How can a small protein grip a surface that mixes aromatic rings, positive charges and exposed backbone? Rings need close nonpolar company, while charges and backbone need well-placed polar partners. Here the surface belongs to a YdhG-like domain-containing protein from Actinomycetota, and the binder is an 82-residue minibinder. All structures and binding effects below are computed, not measured.

Target: MTSAPNSSSASTSFSTVSKQRHGEMTDDMTVDEYLENAPEPHRTTLCQIRESLRNILPEATEGLSYGVPAFMIDGTPVAGYAYFKNHCGFYPHSGSVLASVADELADYDWAKGTLRFPIDAPLPHSLLARLVEARTKQMGT

Starting binder: GKLELIVKVDYYDGDNVQMEIHAIEDDDMMFVYAGIGTMEQMRNALRIMINKFRGYDITFEVESDDEDLKKLTEDIIRELLQ

A model of the two together, with the target as the first chain:
């Protein structure tokens, strides 16, 4: 095993969470600031997602990764989330995690890397734990 | 290598759009981008993402509820890939 894995650099944010700024953005927005910018009910819903993820990943760091809040292990995103006009998104940062738990996703709109959920109905804690477990299992191999 | 870019873009409010970009290599997620901003900010995000994967054989798919926005985004990506 000669090549060391090249970890991606710390998140390089090209975040556009601020509607008024472009081109001068740096990756210095906090997760708290992201959530404060969110409208209700999205903000309350995503705060509940964040609390669940804090409990599931107590040793992970938080930050923005490519525009969205993320929980990271050794700089690698494990779980991310975002708000949009009419839904919220959860990102396992994997092209295969969602398919691997598809039996539990029947009530949700999802695609290869995105699980969408209502702006006023957070993903259940147990589902988040399953998604994180599936993601971290991939990373340990 | 080969990289698939999946871009979902829709209007957010006023002159702002919302966009998600997934970059996928061999069914593995390379990167996720998401943001809300002006179309110029979204164009810049696309440019940065495409430049990051310079050298890959890039295919792309754009999804949007708005056909004009879909076509505009496809045109931007084609221009950036040349």

Each candidate makes one substitution in the template, the best binder so far, which is initially the starting design.

## Candidate 1

Problem: Binder A34, in strand 3, makes a backbone hydrogen bond with target Y66 and rests against target F84. What follows from A to L at position 34?

Solution: Computed binding goes down sharply. No reliable docking emerges, probably because leucine is too bulky where the two backbones meet.

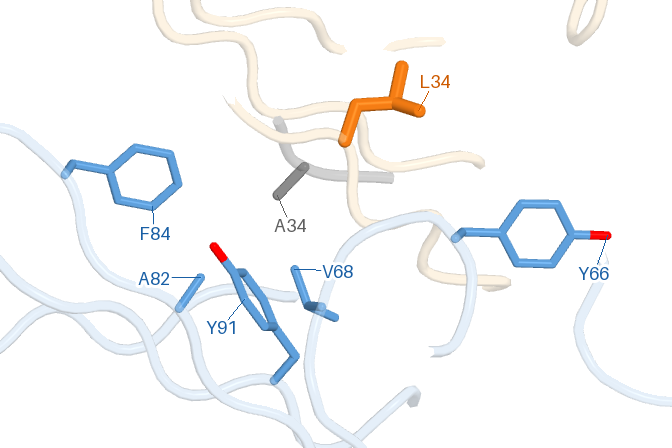
A to L at position 34, overlaid on the template's pose near target Y66 and F84, with the old side chain gray, the new orange and the target blue. The close-ups each come from a single predicted structure, whose polar contacts are dashed; the discussion ignores those that don't recur across predictions.

## Candidate 2

Problem: In strand 2, binder Q18 touches target F84 and hydrogen-bonds to the target's K85 backbone. How does Q to K at position 18 fare?

Solution: This is a far poorer predicted binder. Its placement is uncertain; lysine cannot accept a hydrogen bond and may be repelled by target K85.

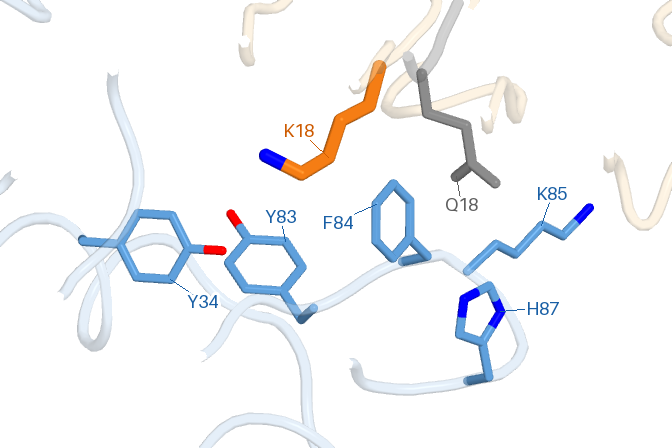
Q to K at position 18, near target F84 and K85.

## Candidate 3

Problem: With the same glutamine contacting target F84 and K85, what about Q to W at position 18?

Solution: Computed binding falls steeply. Tryptophan reaches target P39, H42, Y83, F84 and K85, but the binder moves, and both position 18 and binder Y12 lose their hydrogen bonds to K85. Those bonds apparently outweigh the new contacts.

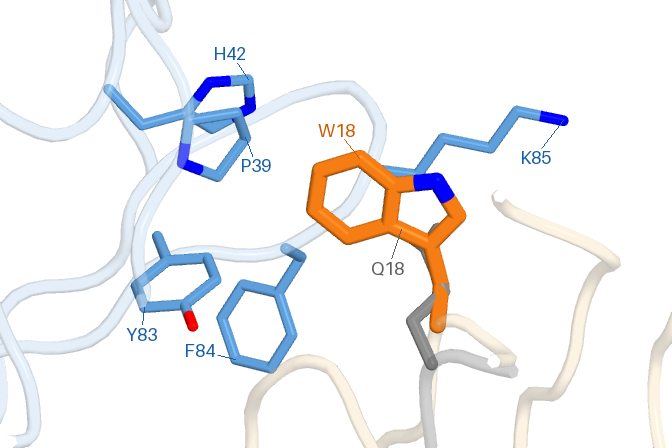
Q to W at position 18, with the template overlaid on the new pose near target P39, Y83, F84 and K85.

## Candidate 4

Problem: Binder N44, in helix 1, has no lasting contact with the target. Does N to G at position 44 matter?

Solution: Predicted binding is about the same. The binder resettles, but glycine makes no contact either, suggesting a dispensable side chain.

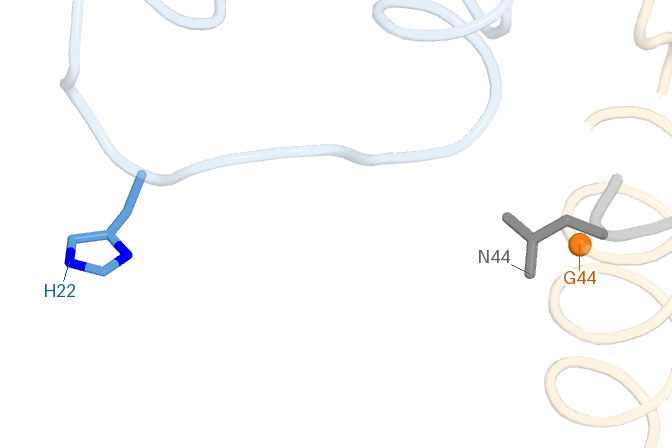
N to G at position 44, near target H22.

## Candidate 5

Problem: Binder E20, in strand 2, lies against target F84 and Y91, hydrogen-bonds to Y91 and forms a salt bridge with target R116. What does E to S at position 20 do?

Solution: The result is a much poorer predicted binder. All those contacts vanish and the binder moves. Serine presumably lacks both the reach and the charge required.

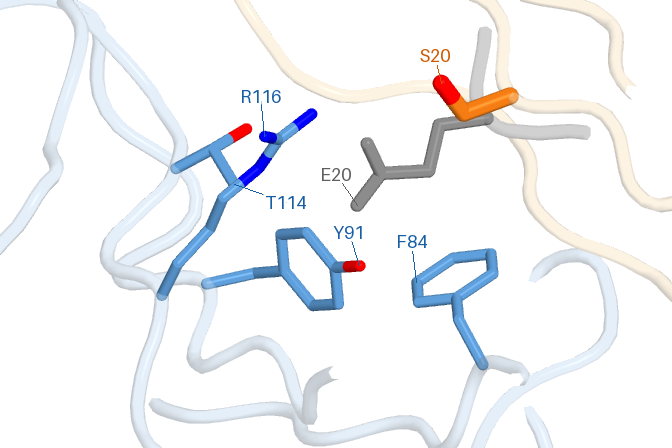
E to S at position 20, near target F84, Y91 and R116.

## Candidate 6

Problem: Binder Y12, in strand 1, lies against target K85 and hydrogen-bonds to it through its own backbone. What happens with Y to Q at position 12?

Solution: Computed binding drops a long way. Glutamine still touches K85, but the hydrogen bond goes, as do binder D27's salt bridge to target K112 and binder I36's contact with target Y83. New salt bridges fail to compensate. The ring may hold this strand in position.

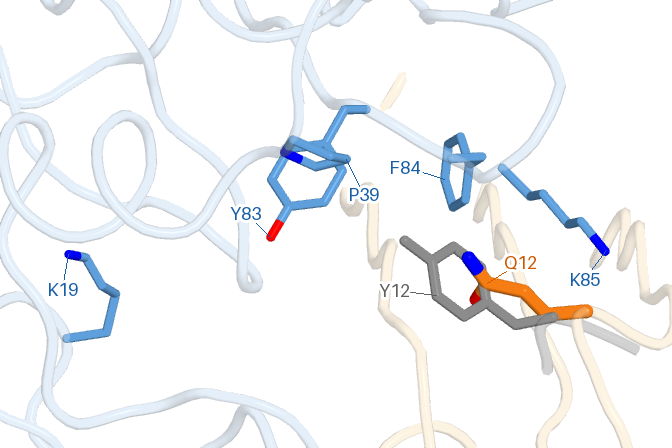
Y to Q at position 12, near target Y83, F84 and K85.

## Candidate 7

Problem: Binder E40, in helix 1, makes no persistent target contact. What is the effect of E to A at position 40?

Solution: Computed binding holds level. Alanine also stays clear, so this charge seems unneeded, although binder V32 slips off target H93.

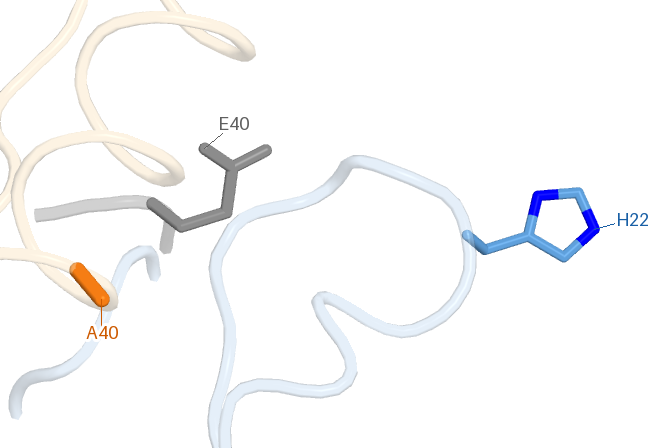
E to A at position 40, near target H22.

## Candidate 8

Problem: Binder Q18 meets target F84 and the K85 backbone. How does Q to E at position 18 compare?

Solution: It is a comparable predicted binder. Glutamate keeps both interactions. Unlike lysine and tryptophan, it shares glutamine's shape and accepts hydrogen bonds, which is likely what this position needs.

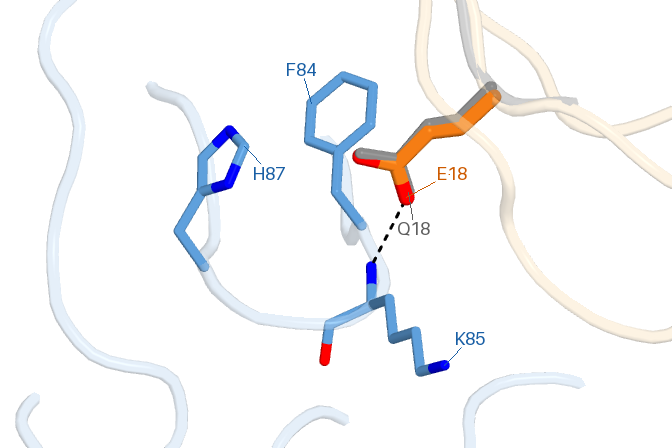
Q to E at position 18, near target F84, K85 and H87.

## Candidate 9

Problem: Binder V32, in strand 3, touches target Y91 and H93. What comes of V to I at position 32?

Solution: Little changes in computed binding. Isoleucine keeps Y91 and loses H93, while binder Y12 gains target F84. One extra carbon appears tolerable.

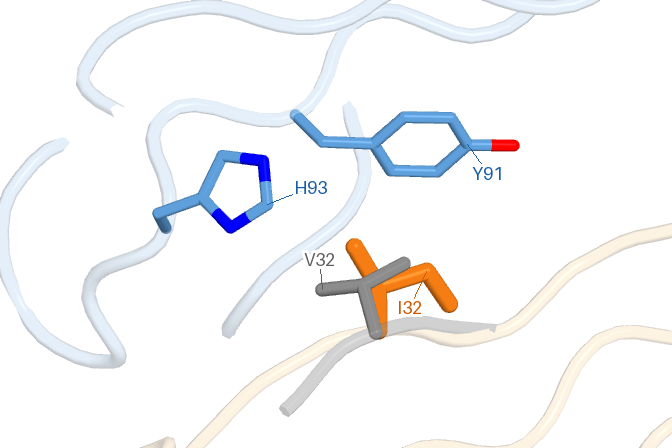
V to I at position 32, near target Y91 and H93.

## Candidate 10

Problem: Binder F31, in strand 3, leans on target Y66. Where does F to I at position 31 lead?

Solution: Computed binding goes down. Isoleucine meets target Y91 instead, and the repositioned binder loses the salt bridge from its E20 to target R116. Ring-to-ring contact may help set the docking angle.

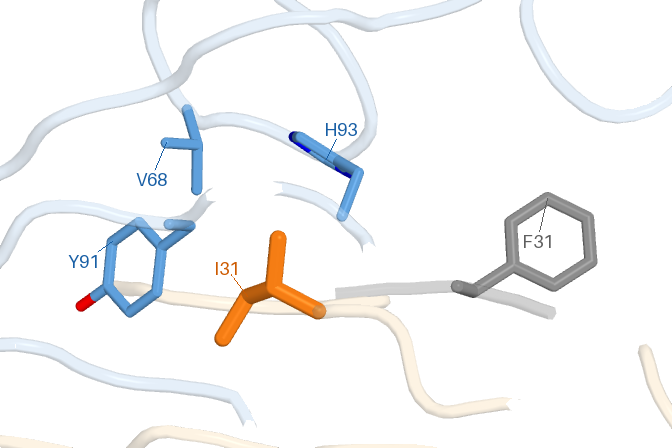
F to I at position 31, with the template overlaid on the new pose near target V68, Y91 and H93.

## Candidate 11

Problem: Binder Q41, in helix 1, only grazes target H22. What does Q to E at position 41 bring?

Solution: This is a better predicted binder and becomes the template. The binder moves, yet glutamate forms no stable contact, so contacts do not explain the gain. Longer-range attraction to basic target residues is one possibility.

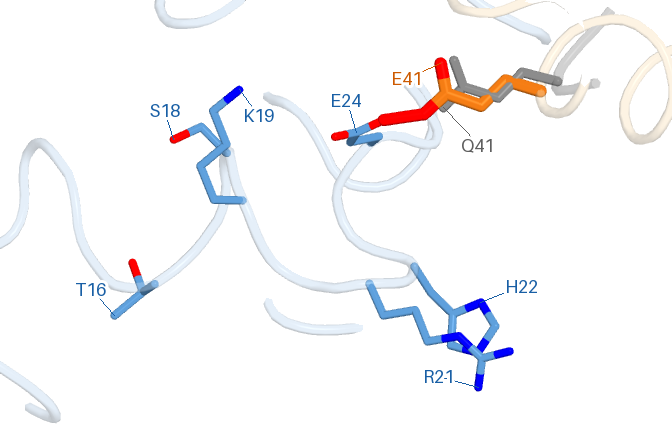
Q to E at position 41, near target K19, R21 and H22.

## Candidate 12

Problem: Binder M19, in strand 2, brushes target F84. How does M to F at position 19 turn out?

Solution: Computed binding goes up, and this substitution joins E41 in the template. Phenylalanine also just brushes F84, but binder M30 gains target S94 and G113, while binder M29 leaves target H93 and S94. The benefit is probably indirect, perhaps through altered packing within the binder.

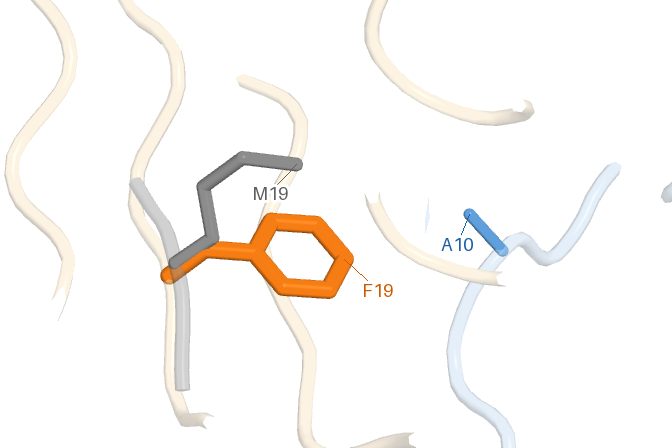
M to F at position 19, near target A10.

## Candidate 13

Problem: Binder V32 now touches only target Y91. What follows from V to W at position 32?

Solution: The candidate is a poorer predicted binder. Tryptophan hydrogen-bonds to target S65 and reaches Y66, P77 and H93, but leaves Y91, and binder M30 loses its new contacts. The site seems to accommodate isoleucine's bulk but not tryptophan's.

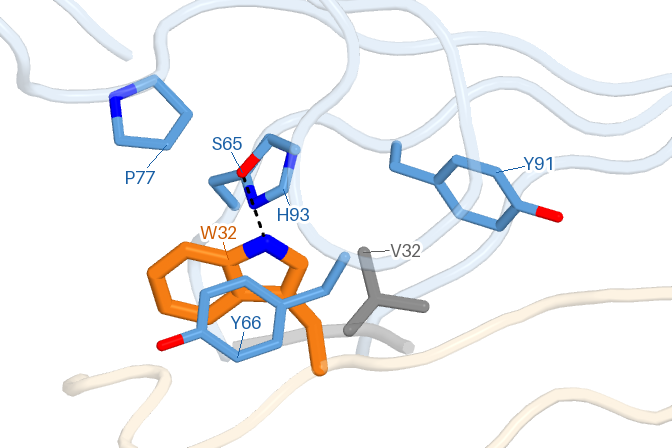
V to W at position 32, near target S65, Y66, Y91 and H93.

## Candidate 14

Problem: Binder D75, in helix 2, lies away from the target. Does D to E at position 75 register?

Solution: Predicted binding stays similar. Glutamate is equally remote and keeps the charge, which likely explains this.

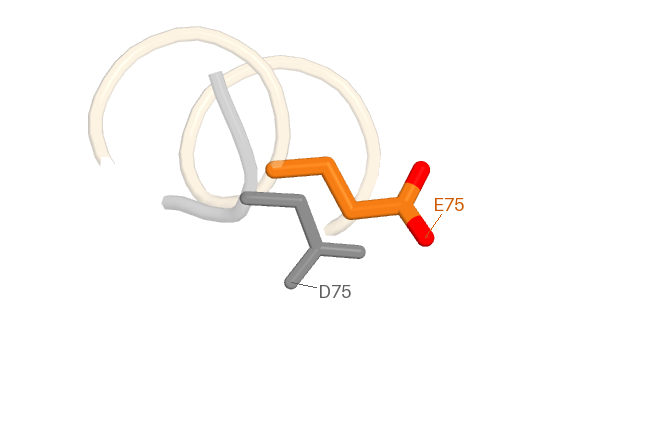
D to E at position 75, with no target residue close enough to draw.

## Candidate 15

Problem: Binder K8, in strand 1, now only skims target R116. What about K to Y at position 8?

Solution: Computed binding is essentially unchanged. Tyrosine skims target A111, T114 and R116, probably too lightly to help, and binder H22 loses target G113.

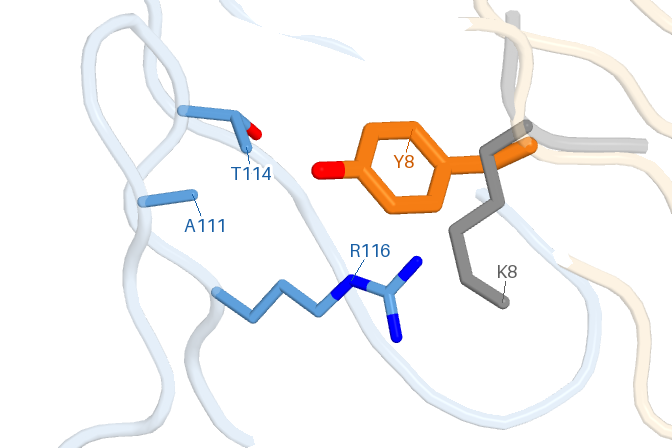
K to Y at position 8, near target A111, T114 and R116.

## Candidate 16

Problem: Binder H22, in strand 2, contacts target Y91 and G113. How does H to F at position 22 perform?

Solution: The two are similar predicted binders. Phenylalanine keeps Y91 and trades G113 for target T114, suggesting that either ring serves.

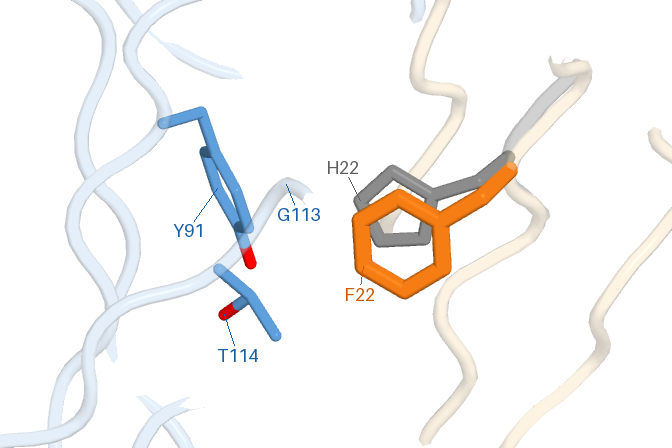
H to F at position 22, near target Y91, G113 and T114.

## Candidate 17

Problem: Binder L72, in helix 2, does not engage the target. What results from L to E at position 72?

Solution: Computed binding hardly moves. Glutamate is also distant, so added negative charge apparently does not help everywhere.

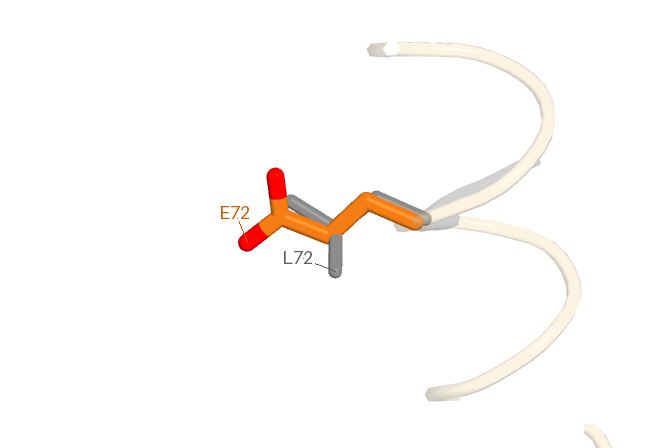
L to E at position 72, with no target residue close enough to draw.

## Candidate 18

Problem: Binder T38, in a loop, has no regular target partner. Does T to N at position 38 make a difference?

Solution: Predicted binding remains about level. Asparagine finds no partner either, consistent with a position outside the interface.

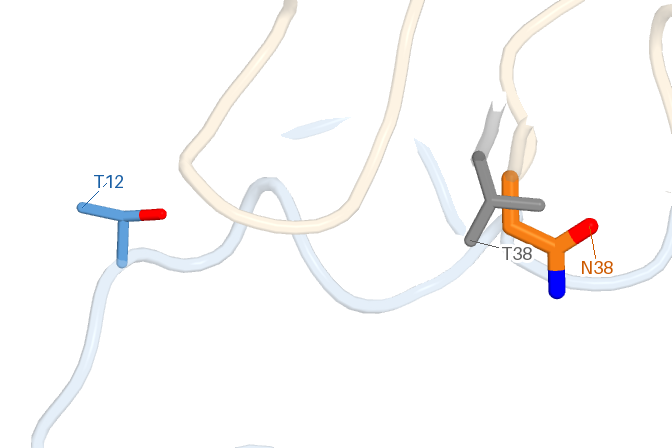
T to N at position 38, near target T12.

## Candidate 19

Problem: Binder E4, in strand 1, glances off target K112. What happens with E to F at position 4?

Solution: The candidate roughly matches the template in computed binding. Phenylalanine makes no lasting contact, while binder M30 gains target G95. The original contact probably contributes little.

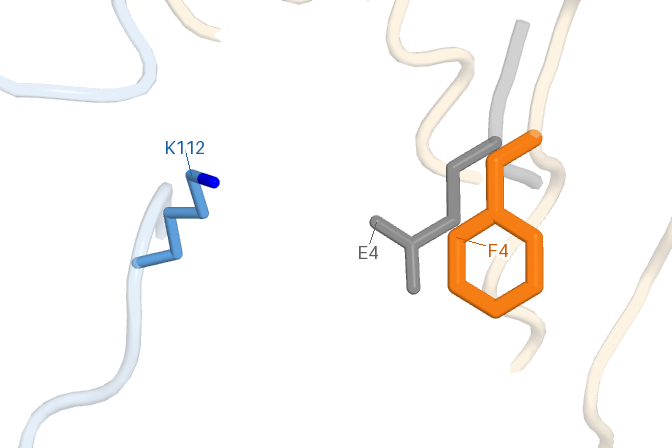
E to F at position 4, near target K112.

## What the target wants

The best design is candidate 12, carrying Q to E at position 41 and M to F at position 19. It is a better predicted binder than the start, with a confidently modelled interface.

Final binder: GKLELIVKVDYYDGDNVQFEIHAIEDDDMMFVYAGIGTMEEMRNALRIMINKFRGYDITFEVESDDEDLKKLTEDIIRELLQ

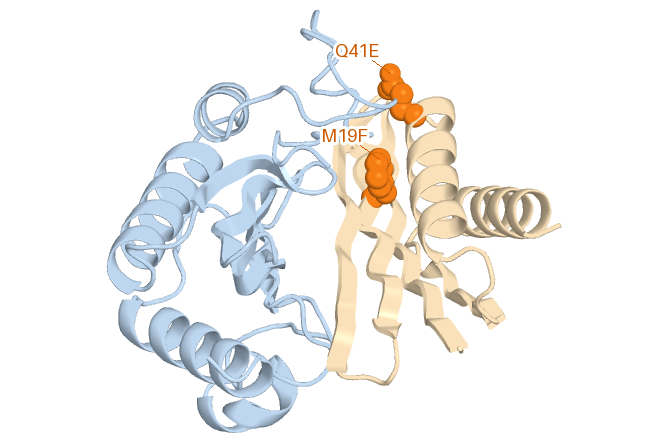
The final complex, with the target pale blue, the binder pale orange and the substituted side chains as orange spheres.

The predictions favor a small residue at binder position 34, pairing with the target's Y66 backbone; glutamate at 20, reaching target Y91 and R116; and glutamine or glutamate at 18 with tyrosine at 12, holding target K85. They also favor valine or isoleucine at 32 and a ring at 22, both against target Y91, and phenylalanine over isoleucine at 31, although F31 is not a steady contact in the final model.

Binder I24, D27 and M30 meet target K112, Y33 and I48 meet target Y66, and I36 meets target Y83, but these positions are untested. Binder E41 and F19 seem to help indirectly.

The predictions disfavor bulk at 18, 32 and 34, positive charge at 18, a short neutral side chain at 20, and loss of the ring at 12.